Residue changes in a minibinder against a Patescibacteria guanylate kinase-like domain

The binder covered a largely nonpolar surface formed by the first strand of the target, the loop that follows it, and neighboring helix and loop residues. Charged residues lay around and within this surface. The target was a guanylate kinase-like domain-containing protein from the Patescibacteria group, and the binder was a 90-residue minibinder. Structures and binding outcomes alike were calculated; no experiment measured them.

Target sequence: MRLINFEMSKFLLLLGASGVGKSTIINELKKLDPRFVYISPFMTRPLREGEDEKVSVDKETFKELEDAGKFVIVNELYGISYGTPYEPIVDAFDSGNFPVLDFPISRLDVVKKIFPGQLYIVYVYPPSLEILRERLKSRPERMRESEEEIERMGESKETFELSVVNHEGHTKEVAETIYRGYLESLTKESKE

Starting binder sequence: DDDVEIEFNEGIGAAIFPDGDRYRILIFFDRSLWVLEIEEDELRDREIEVDEPIVIRDPNAPRHARVKVRRNGVDVEVEVDGERLRIRVR

Backbone model:
């Protein structure tokens, strides 16, 4: 029997449509501060090109992991299951690191219930919907995901600590803005 | 199956995760994380009190809070009462 205690950082929670540049922002954040650690989800679909930070498993394996209690959050979108593992989260907090999640806005209420007061929430906008659609026109699977996130955002009453526009060629400045806001949140009282 | 594996109640949260022949019990309070690791063969009417008073850093943190979670027949109740933290495992 062993009891340990450590002070938590906050999750950096990045929301936004597929193709808005969240992975590029995360990479810039890691360059700014190597304490940023992406918490890789498990999922029941194949990896896409360039998707080397997520874990693809079959449905049987996913069920086994879920039944073994490996996930703190489980959600399903269009027949695809997603699981957020708890062990990397504990490891990040134990190491004094900054855990980063990307998450659909439709499930933000679940994350808020689980980690109240421990979230720094950023919504990332594309420069325009036309630019986003142009980026994704040859990738219908990603376009579908992007369209649904936009629809859910339009239906949502959620609020965020920060909203940013990821302008073409300005991702480094966007990451610096997020970084500054995140660090300030670690030393200030939560609003409200 | 009436498990409540993760729960939050008014500024205190708890979660139970199996870890091989052990359980990890996570307790979230006042910007702090406590991790209790307990062997499966130690799961018998246990009460653990943190010996030293907890240092409350958030002025809005509750002085009295309780949360209950349950997984695989293991019940855990976490209570903050003033500056004391207690964990009951059944």
């Amino acid at each position: 029997m062993r009891l340990i205690n450590f002070e938590m950082s906050k999750f950096l929670l990045l929301l936004g449509a597929s193709g808005v540049g969240k992975s590029t922002i995360i990479n810039e954040l890691k360059k700014l501060d190597p304490r940023f650690v992406y918490i890789s989800p498990f999922m029941t679909r194949p990896l896409r090109e360039g998707e080397d930070e997520k874990v693809s498993v079959d449905k049987e394996t996913f069920k086994e992991l879920e039944d073994a209690g490996k996930f703190v959050i489980v959600n399903e979108l269009y027949g695809i299951s997603y699981g957020t593992p708890y062990e990397p989260i504990v490891d990040a907090f134990d190491s004094g690191n900054f855990p980063v999640l990307d998450f659909p806005i439709s499930r933000l209420d679940v994350v808020k219930k689980i980690f109240p007061g421990q979230l720094y929430i950023v919504y990332v906008y594309p420069p325009s919907l036309e630019i986003l659609r142009e980026r994704l026109k040859s990738r219908p699977e990603r376009m579908r995901e992007s369209e649904e996130e936009i629809e859910r955002m339009g239906e949502s009453k959620e609020t965020f600590e920060l909203s940013v526009v990821n302008h073409e060629g300005h991702t480094k400045e966007v990451a610096e803005t997020i970084y500054r806001g995140y660090l300030e949140s670690l030393t200030k009282e939560s609003k409200e | 199956d009436d498990d409540v594996e993760i729960e939050f109640n008014e500024g205190i949260g708890a979660a139970i995760f199996p870890d091989g022949d052990r359980y990890r019990i996570l307790i979230f309070f006042d910007r702090s994380l406590w991790v209790l690791e307990i062997e499966e063969d130690e799961l018998r009417d246990r009460e653990i009190e943190v010996d030293e008073p907890i240092v409350i850093r958030d002025p809005n943190a509750p002085r009295h809070a309780r949360v209950k979670v349950r997984r695989n027949g293991v019940d855990v109740e976490v209570e903050v009462d003033g500056e004391r933290l207690r964990i009951r495992v059944r």

In the starting model, binder strand 4 lay along the target's first strand. Binder residues L33, V35 and E37 formed backbone hydrogen bonds with target F6, I4 and R2, while W34 and L36 packed against target L3. Elsewhere, binder F28 met target M8 and F115, L26 met V90, and F17 met V72 and Y86. Binder R31 formed a salt bridge with target E189. Each design below was compared with the best one so far, called the baseline.

Design 1. With F8M and E37Q in place, the binder was predicted to underperform the baseline, which stayed unchanged. In the baseline, F8 on strand 1 packed against target P116, and E37 on strand 4 paired with R2 through both its backbone and a salt bridge. The variant's contacts could not be modelled reliably. Glutamine has no charge to offer R2, which may have contributed, but the two changes were not separated.

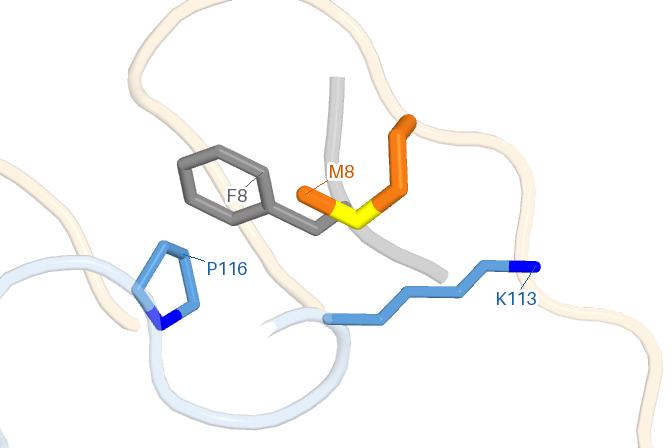
Close-up of F8M near target K113 and P116, with the old side chain in gray, the new one in orange and target residues in blue. In every panel, a dashed line is a polar contact in that particular model; the description keeps to bonds found in a majority of the models.

Design 2. The binder carrying R24E, S32L and V35A was predicted to underperform the baseline in binding the target, by a wide margin, and was not kept. R24 had sat at the edge of target Y86, S32 had lain beside the N5–M8 stretch, and V35 had packed on F6 while its backbone paired with I4. No dependable contacts were modelled for the replacements. Alanine offers less nonpolar surface to F6, one possible factor among three untested separately.

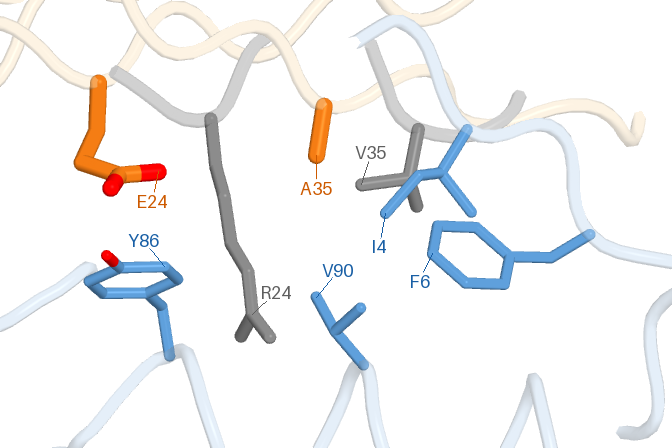
Close-up of V35A and R24E near target I4, F6, Y86 and V90.

Design 3. Under P18K and S32N, predicted binding to the target was improved, and both changes entered the baseline. P18 on strand 2 had packed against target G69; K18 made only light contact with A68 and G69. N32 stayed close to N5, F6 and M8. The clearer difference was at the neighboring binder residue R31, which gained a salt bridge with target E7 and side-chain hydrogen bonds to the backbones of M8 and L186. These added polar contacts may account for the gain, though neither change could be credited alone.

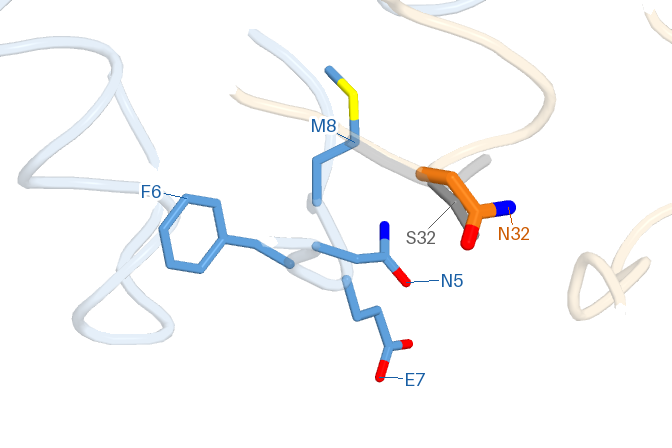
Close-up of S32N near target N5, F6, E7 and M8.

Design 4. With A15M made, recognition of the target was predicted to improve, and the change was carried forward. A15 on strand 2 had no steady contact with the target, whereas M15 packed against V72 and I114. Binder I6 lost its own contact with I114. The longer nonpolar side chain probably helped by covering nonpolar target surface that alanine had left unfilled.

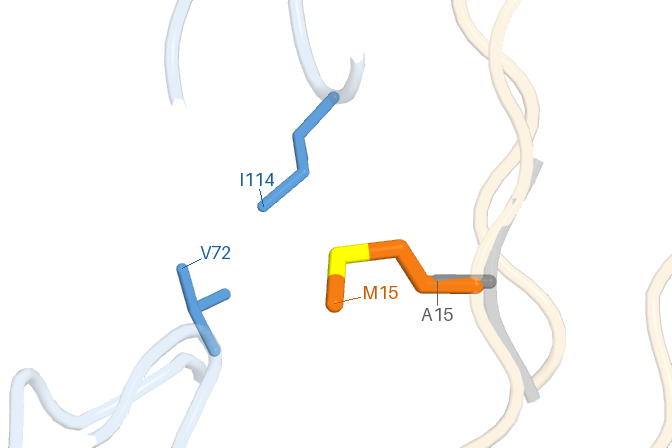
Close-up of A15M near target V72 and I114.

Design 5. Engineered into the baseline, R31V and L33T were predicted to loosen binding to the target severely, and neither was kept. R31, in the loop before strand 4, had bonded with E7, M8 and L186. L33, the first strand 4 residue past N32, had packed on F6, M8 and F93 while its backbone bonded with N5 and F6. Neither replacement gave a trustworthy set of contacts. Valine cannot supply arginine's charge, and threonine is smaller and more polar than leucine; either loss could have mattered.

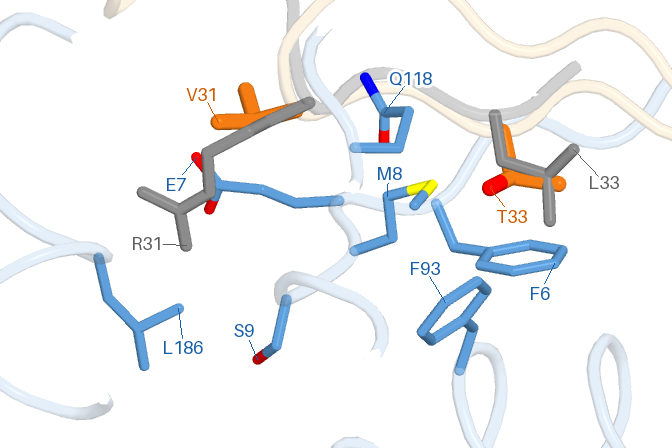
Close-up of L33T and R31V near target F6, E7, M8, S9, F93, Q118 and L186.

Design 6. With E37F in place, the binder was predicted to fall far short of the baseline, which therefore kept E37. This strand 4 residue paired with target R2 through its backbone, and its acidic side chain had formed a salt bridge with R2 in the starting model. The contacts of F37 could not be placed with confidence. Because this change was made alone, the predicted loss belonged to it, plausibly because phenylalanine has no negative charge to balance R2.

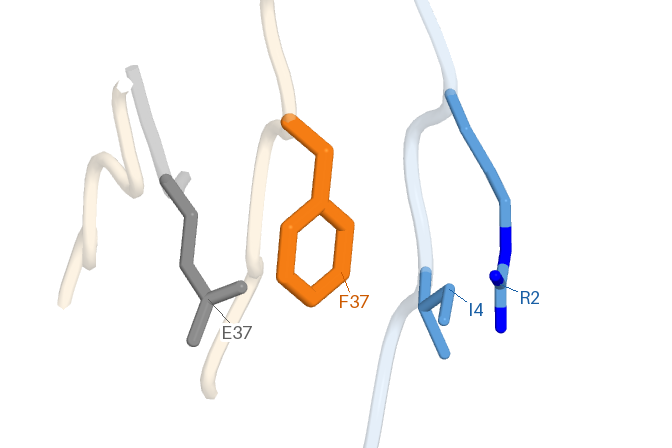
Close-up of E37F near target R2 and I4.

Design 7. The binder carrying R24H was predicted to underperform the baseline in binding the target, again by a wide margin, so R24 was retained. On strand 3, R24 had packed against target Y86. H24 had no reliably modelled contacts. Histidine can also pack against an aromatic ring, so the available contacts did not explain the size of the loss.

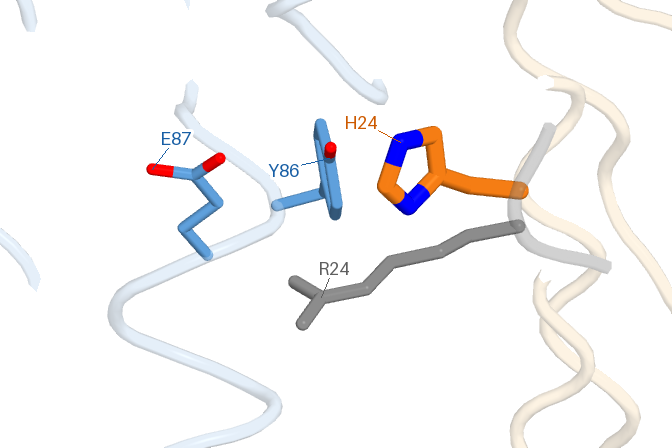
Close-up of R24H near target Y86 and E87.

Design 8. Under D2H, predicted binding to the target was about the same, and the baseline was left as it was. Residue 2 lay in the loop at the start of the binder and made no steady contact with the target as either aspartate or histidine. That absence of contact fits the small effect.

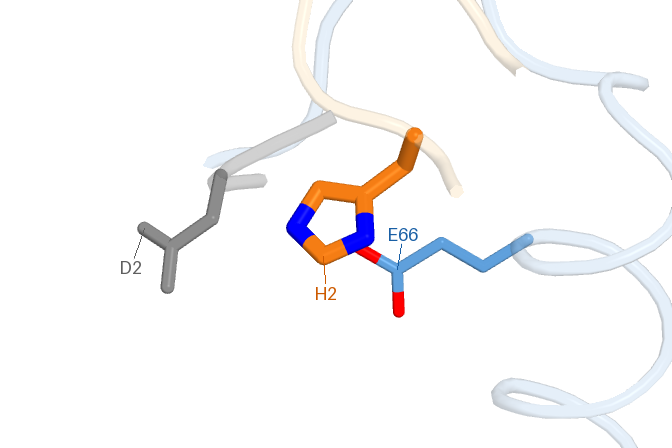
Close-up of D2H near target E66, with the old binder laid onto the new pose.

Design 9. With F28Y, N32Q and E37L made together, recognition of the target was predicted to deteriorate greatly, and none was kept. F28 on strand 3 had packed on M8 and F115, N32 had bordered N5, F6 and M8, and the backbone of E37 had paired with R2. The model gave no firm contacts for the new residues. Leucine, like phenylalanine at this position, lacks the acidic group that can balance R2, but the other two changes may also have contributed.

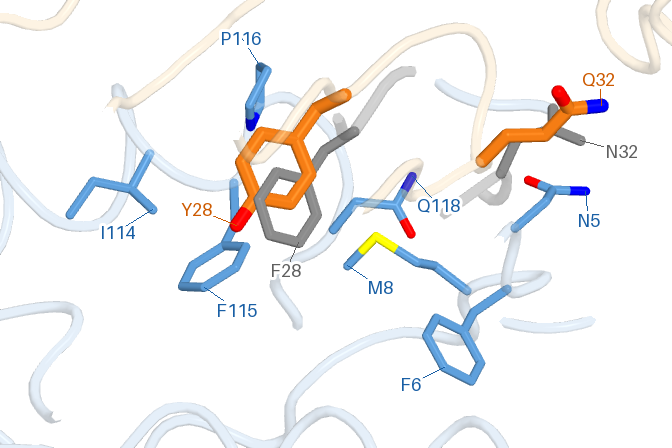
Close-up of F28Y and N32Q near target N5, F6, M8, I114, F115, P116 and Q118.

Design 10. Engineered into the baseline, G11V and L36D were predicted to loosen binding to the target severely, and the baseline did not change. G11, in a loop, had only grazed target P116, while L36 on strand 4 had packed against M1 and L3. The new contacts were not modelled with confidence. Aspartate places a charge against these two nonpolar side chains, a likely penalty, although G11V was not tested apart from it.

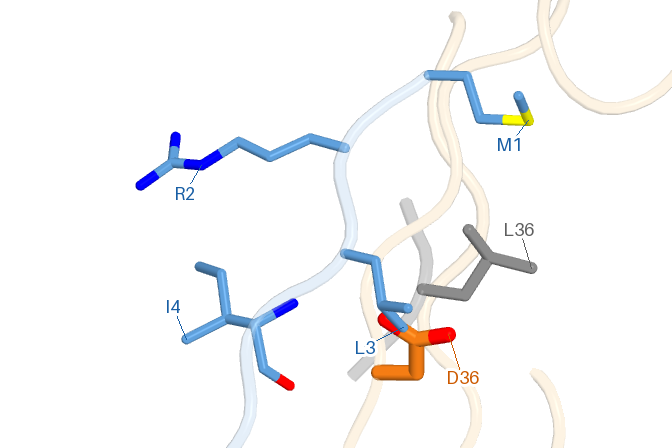
Close-up of L36D near target M1, R2, L3 and I4, with the variant laid onto the earlier design's pose.

Design 11. With V35Y and I48V in place, the binder was predicted to perform far worse than the baseline, and both changes were dropped. V35 had packed on F6 and paired with the backbone of I4; I48, on strand 5, had packed on M1. Neither new residue had contacts that could be trusted. Tyrosine is much bulkier than valine and may not have fitted beside F6, but the contribution of I48V remained unknown.

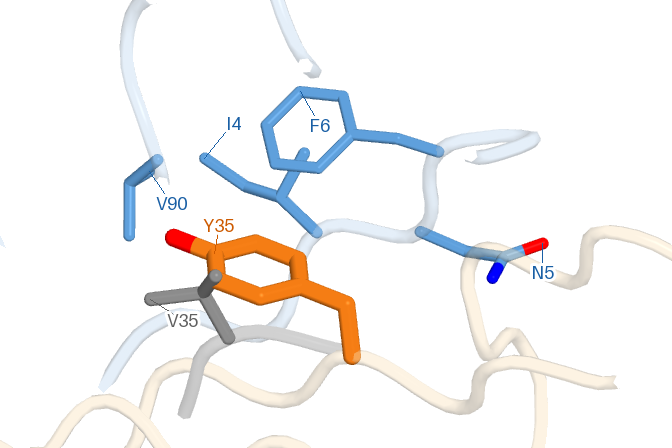
Close-up of V35Y near target I4, N5, F6 and V90, with the variant laid onto the earlier design's pose.

Design 12. The binder carrying D30Y was predicted to match the baseline in binding the target, and the change was not adopted. D30, in the loop before strand 4, had lain at the edge of Q118. Y30 packed on P116 and G117 and formed a backbone hydrogen bond with P116. Binder N32 also gained a backbone bond to Q118, and P59 packed on K191, but R31 lost its salt bridge with E7. The new contacts and the lost charge pair may have offset each other.

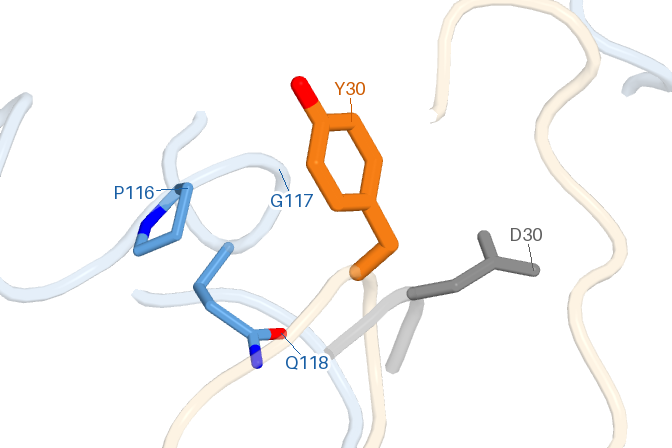
Close-up of D30Y near target P116, G117 and Q118.

Design 13. Under F17V, predicted binding to the target was preserved, and the baseline kept F17. On strand 2, F17 had packed on V72 and Y86; V17 packed on G69 and Y86 instead. Binder R24 gained a hydrogen bond to Y86, while D2 came near the like-charged E66. Valine is smaller but still nonpolar, which may be why the change was tolerated.

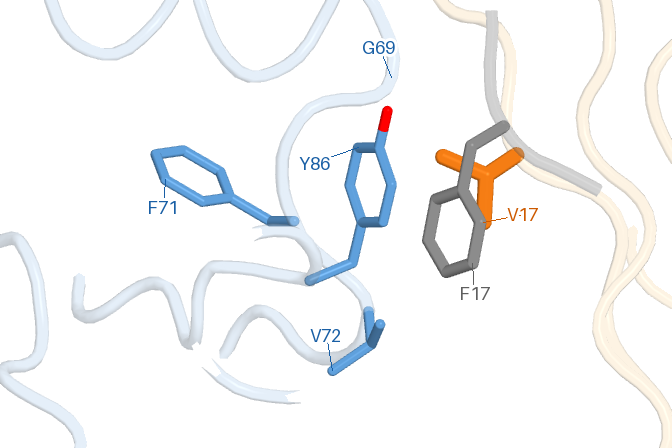
Close-up of F17V near target G69, F71, V72 and Y86.

Design 14. With D58W made, recognition of the target was predicted to deteriorate, and D58 stayed in the baseline. D58 lay in a loop and had no steady target contact. W58 packed against target E189, so a new contact did not bring a predicted gain. A large, mostly nonpolar side chain is a poor chemical match for an acidic residue, which may be part of the reason.

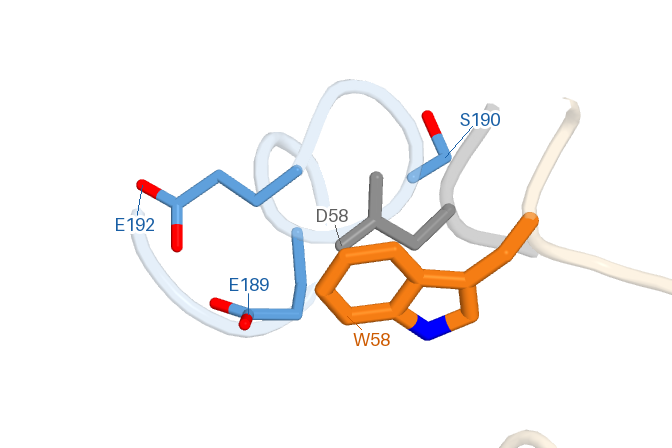
Close-up of D58W near target E189, S190 and E192.

Design 15. Engineered into the baseline, W34T was predicted to loosen binding to the target severely, and W34 was retained. This strand 4 tryptophan had packed on L3 and N5. T34 still touched L3 and formed a hydrogen bond to N5, but L33 lost its backbone bond to N5 and I87 no longer packed on L3. The much smaller side chain probably gave up more nonpolar contact than one new hydrogen bond could repay.

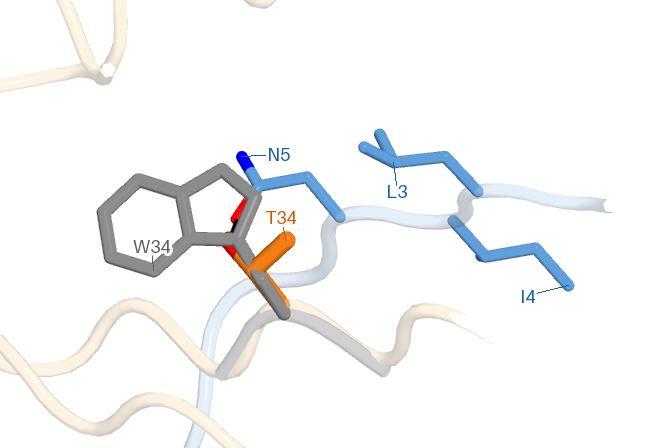
Close-up of W34T near target L3, I4 and N5.

Design 16. With F8E, F17T and E37W in place, the binder was predicted to underperform the baseline by a wide margin, and all three were rejected. F8 had packed on K113 and I114, F17 on V72 and Y86, and the backbone of E37 had paired with R2. No replacement had a settled set of contacts. Tryptophan again removed the acid facing R2, a plausible contributor, but the effects of the three changes could not be divided.

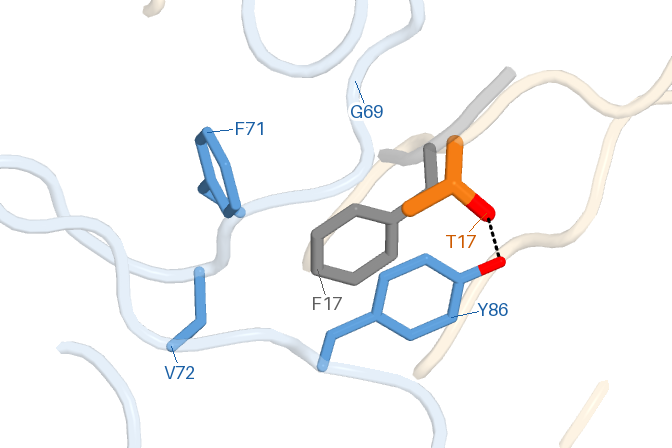
Close-up of F17T near target G69, F71, V72 and Y86.

Design 17. The binder carrying D2H, F8G and R24H was predicted to outperform the baseline in binding the target, and all three changes were adopted. H2 lightly touched E66, and G8 gave up the former packing on K113 and I114. H24 packed on Y86 and hydrogen-bonded to it. Binder R71 gained a side-chain bond to the backbone of target F71, while M15 lost its contact with V72. The added polar contacts may have helped, but they did not show why R24H was favorable here after faring poorly alone.

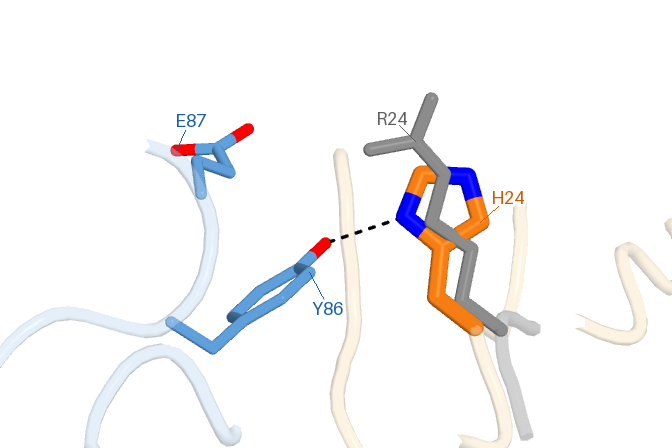
Close-up of R24H near target Y86 and E87.

The last baseline was the best design overall. It carried D2H, F8G, A15M, P18K, R24H and S32N, and its predicted binding was far better than that of the starting binder.

Final binder sequence: DHDVEIEGNEGIGAMIFKDGDRYHILIFFDRNLWVLEIEEDELRDREIEVDEPIVIRDPNAPRHARVKVRRNGVDVEVEVDGERLRIRVR

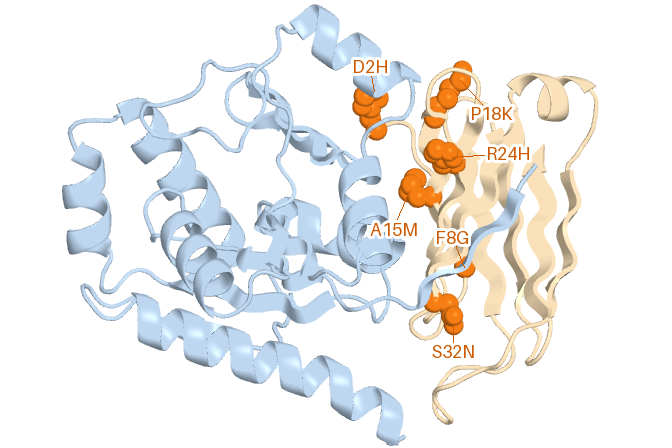
The whole final complex, with the target in pale blue, the binder in pale orange and the side chains that differ from the start as orange spheres.

What this target wants from a binder

The predictions favored a binder strand that pairs with target residues R2 to F6 and presents a distinct side chain at each position. W34 should stay large and aromatic over L3 and N5, since threonine alone was predicted to be very costly. E37 should stay acidic opposite R2: phenylalanine alone was strongly disfavored, and glutamine, leucine and tryptophan all appeared in designs that lost ground. L33, V35 and L36 are best kept nonpolar, and V35 moderate in size, though their replacements were tested only in groups.

Beside that strand, the predictions supported keeping R31 for its bonds with E189 and the backbones of M8 and L186, and F28 for M8 and F115; these positions, too, were changed only in combination. Asparagine at 32 was favored alongside K18, while leucine and glutamine appeared only in groups that fared badly. Over V72 and I114, methionine at 15 was the clearest single gain. Position 17 accepted phenylalanine or valine, which suggests a nonpolar need without a strict shape.

Other positions called for caution. Phenylalanine at 8 was not essential, since glycine was accepted in a favorable group. Histidine at 24 was favored only together with H2 and G8, so its value appeared to depend on context. The predictions advised against tryptophan at 58, beside E189, and against assuming that any added contact, such as those of Y30, will strengthen binding.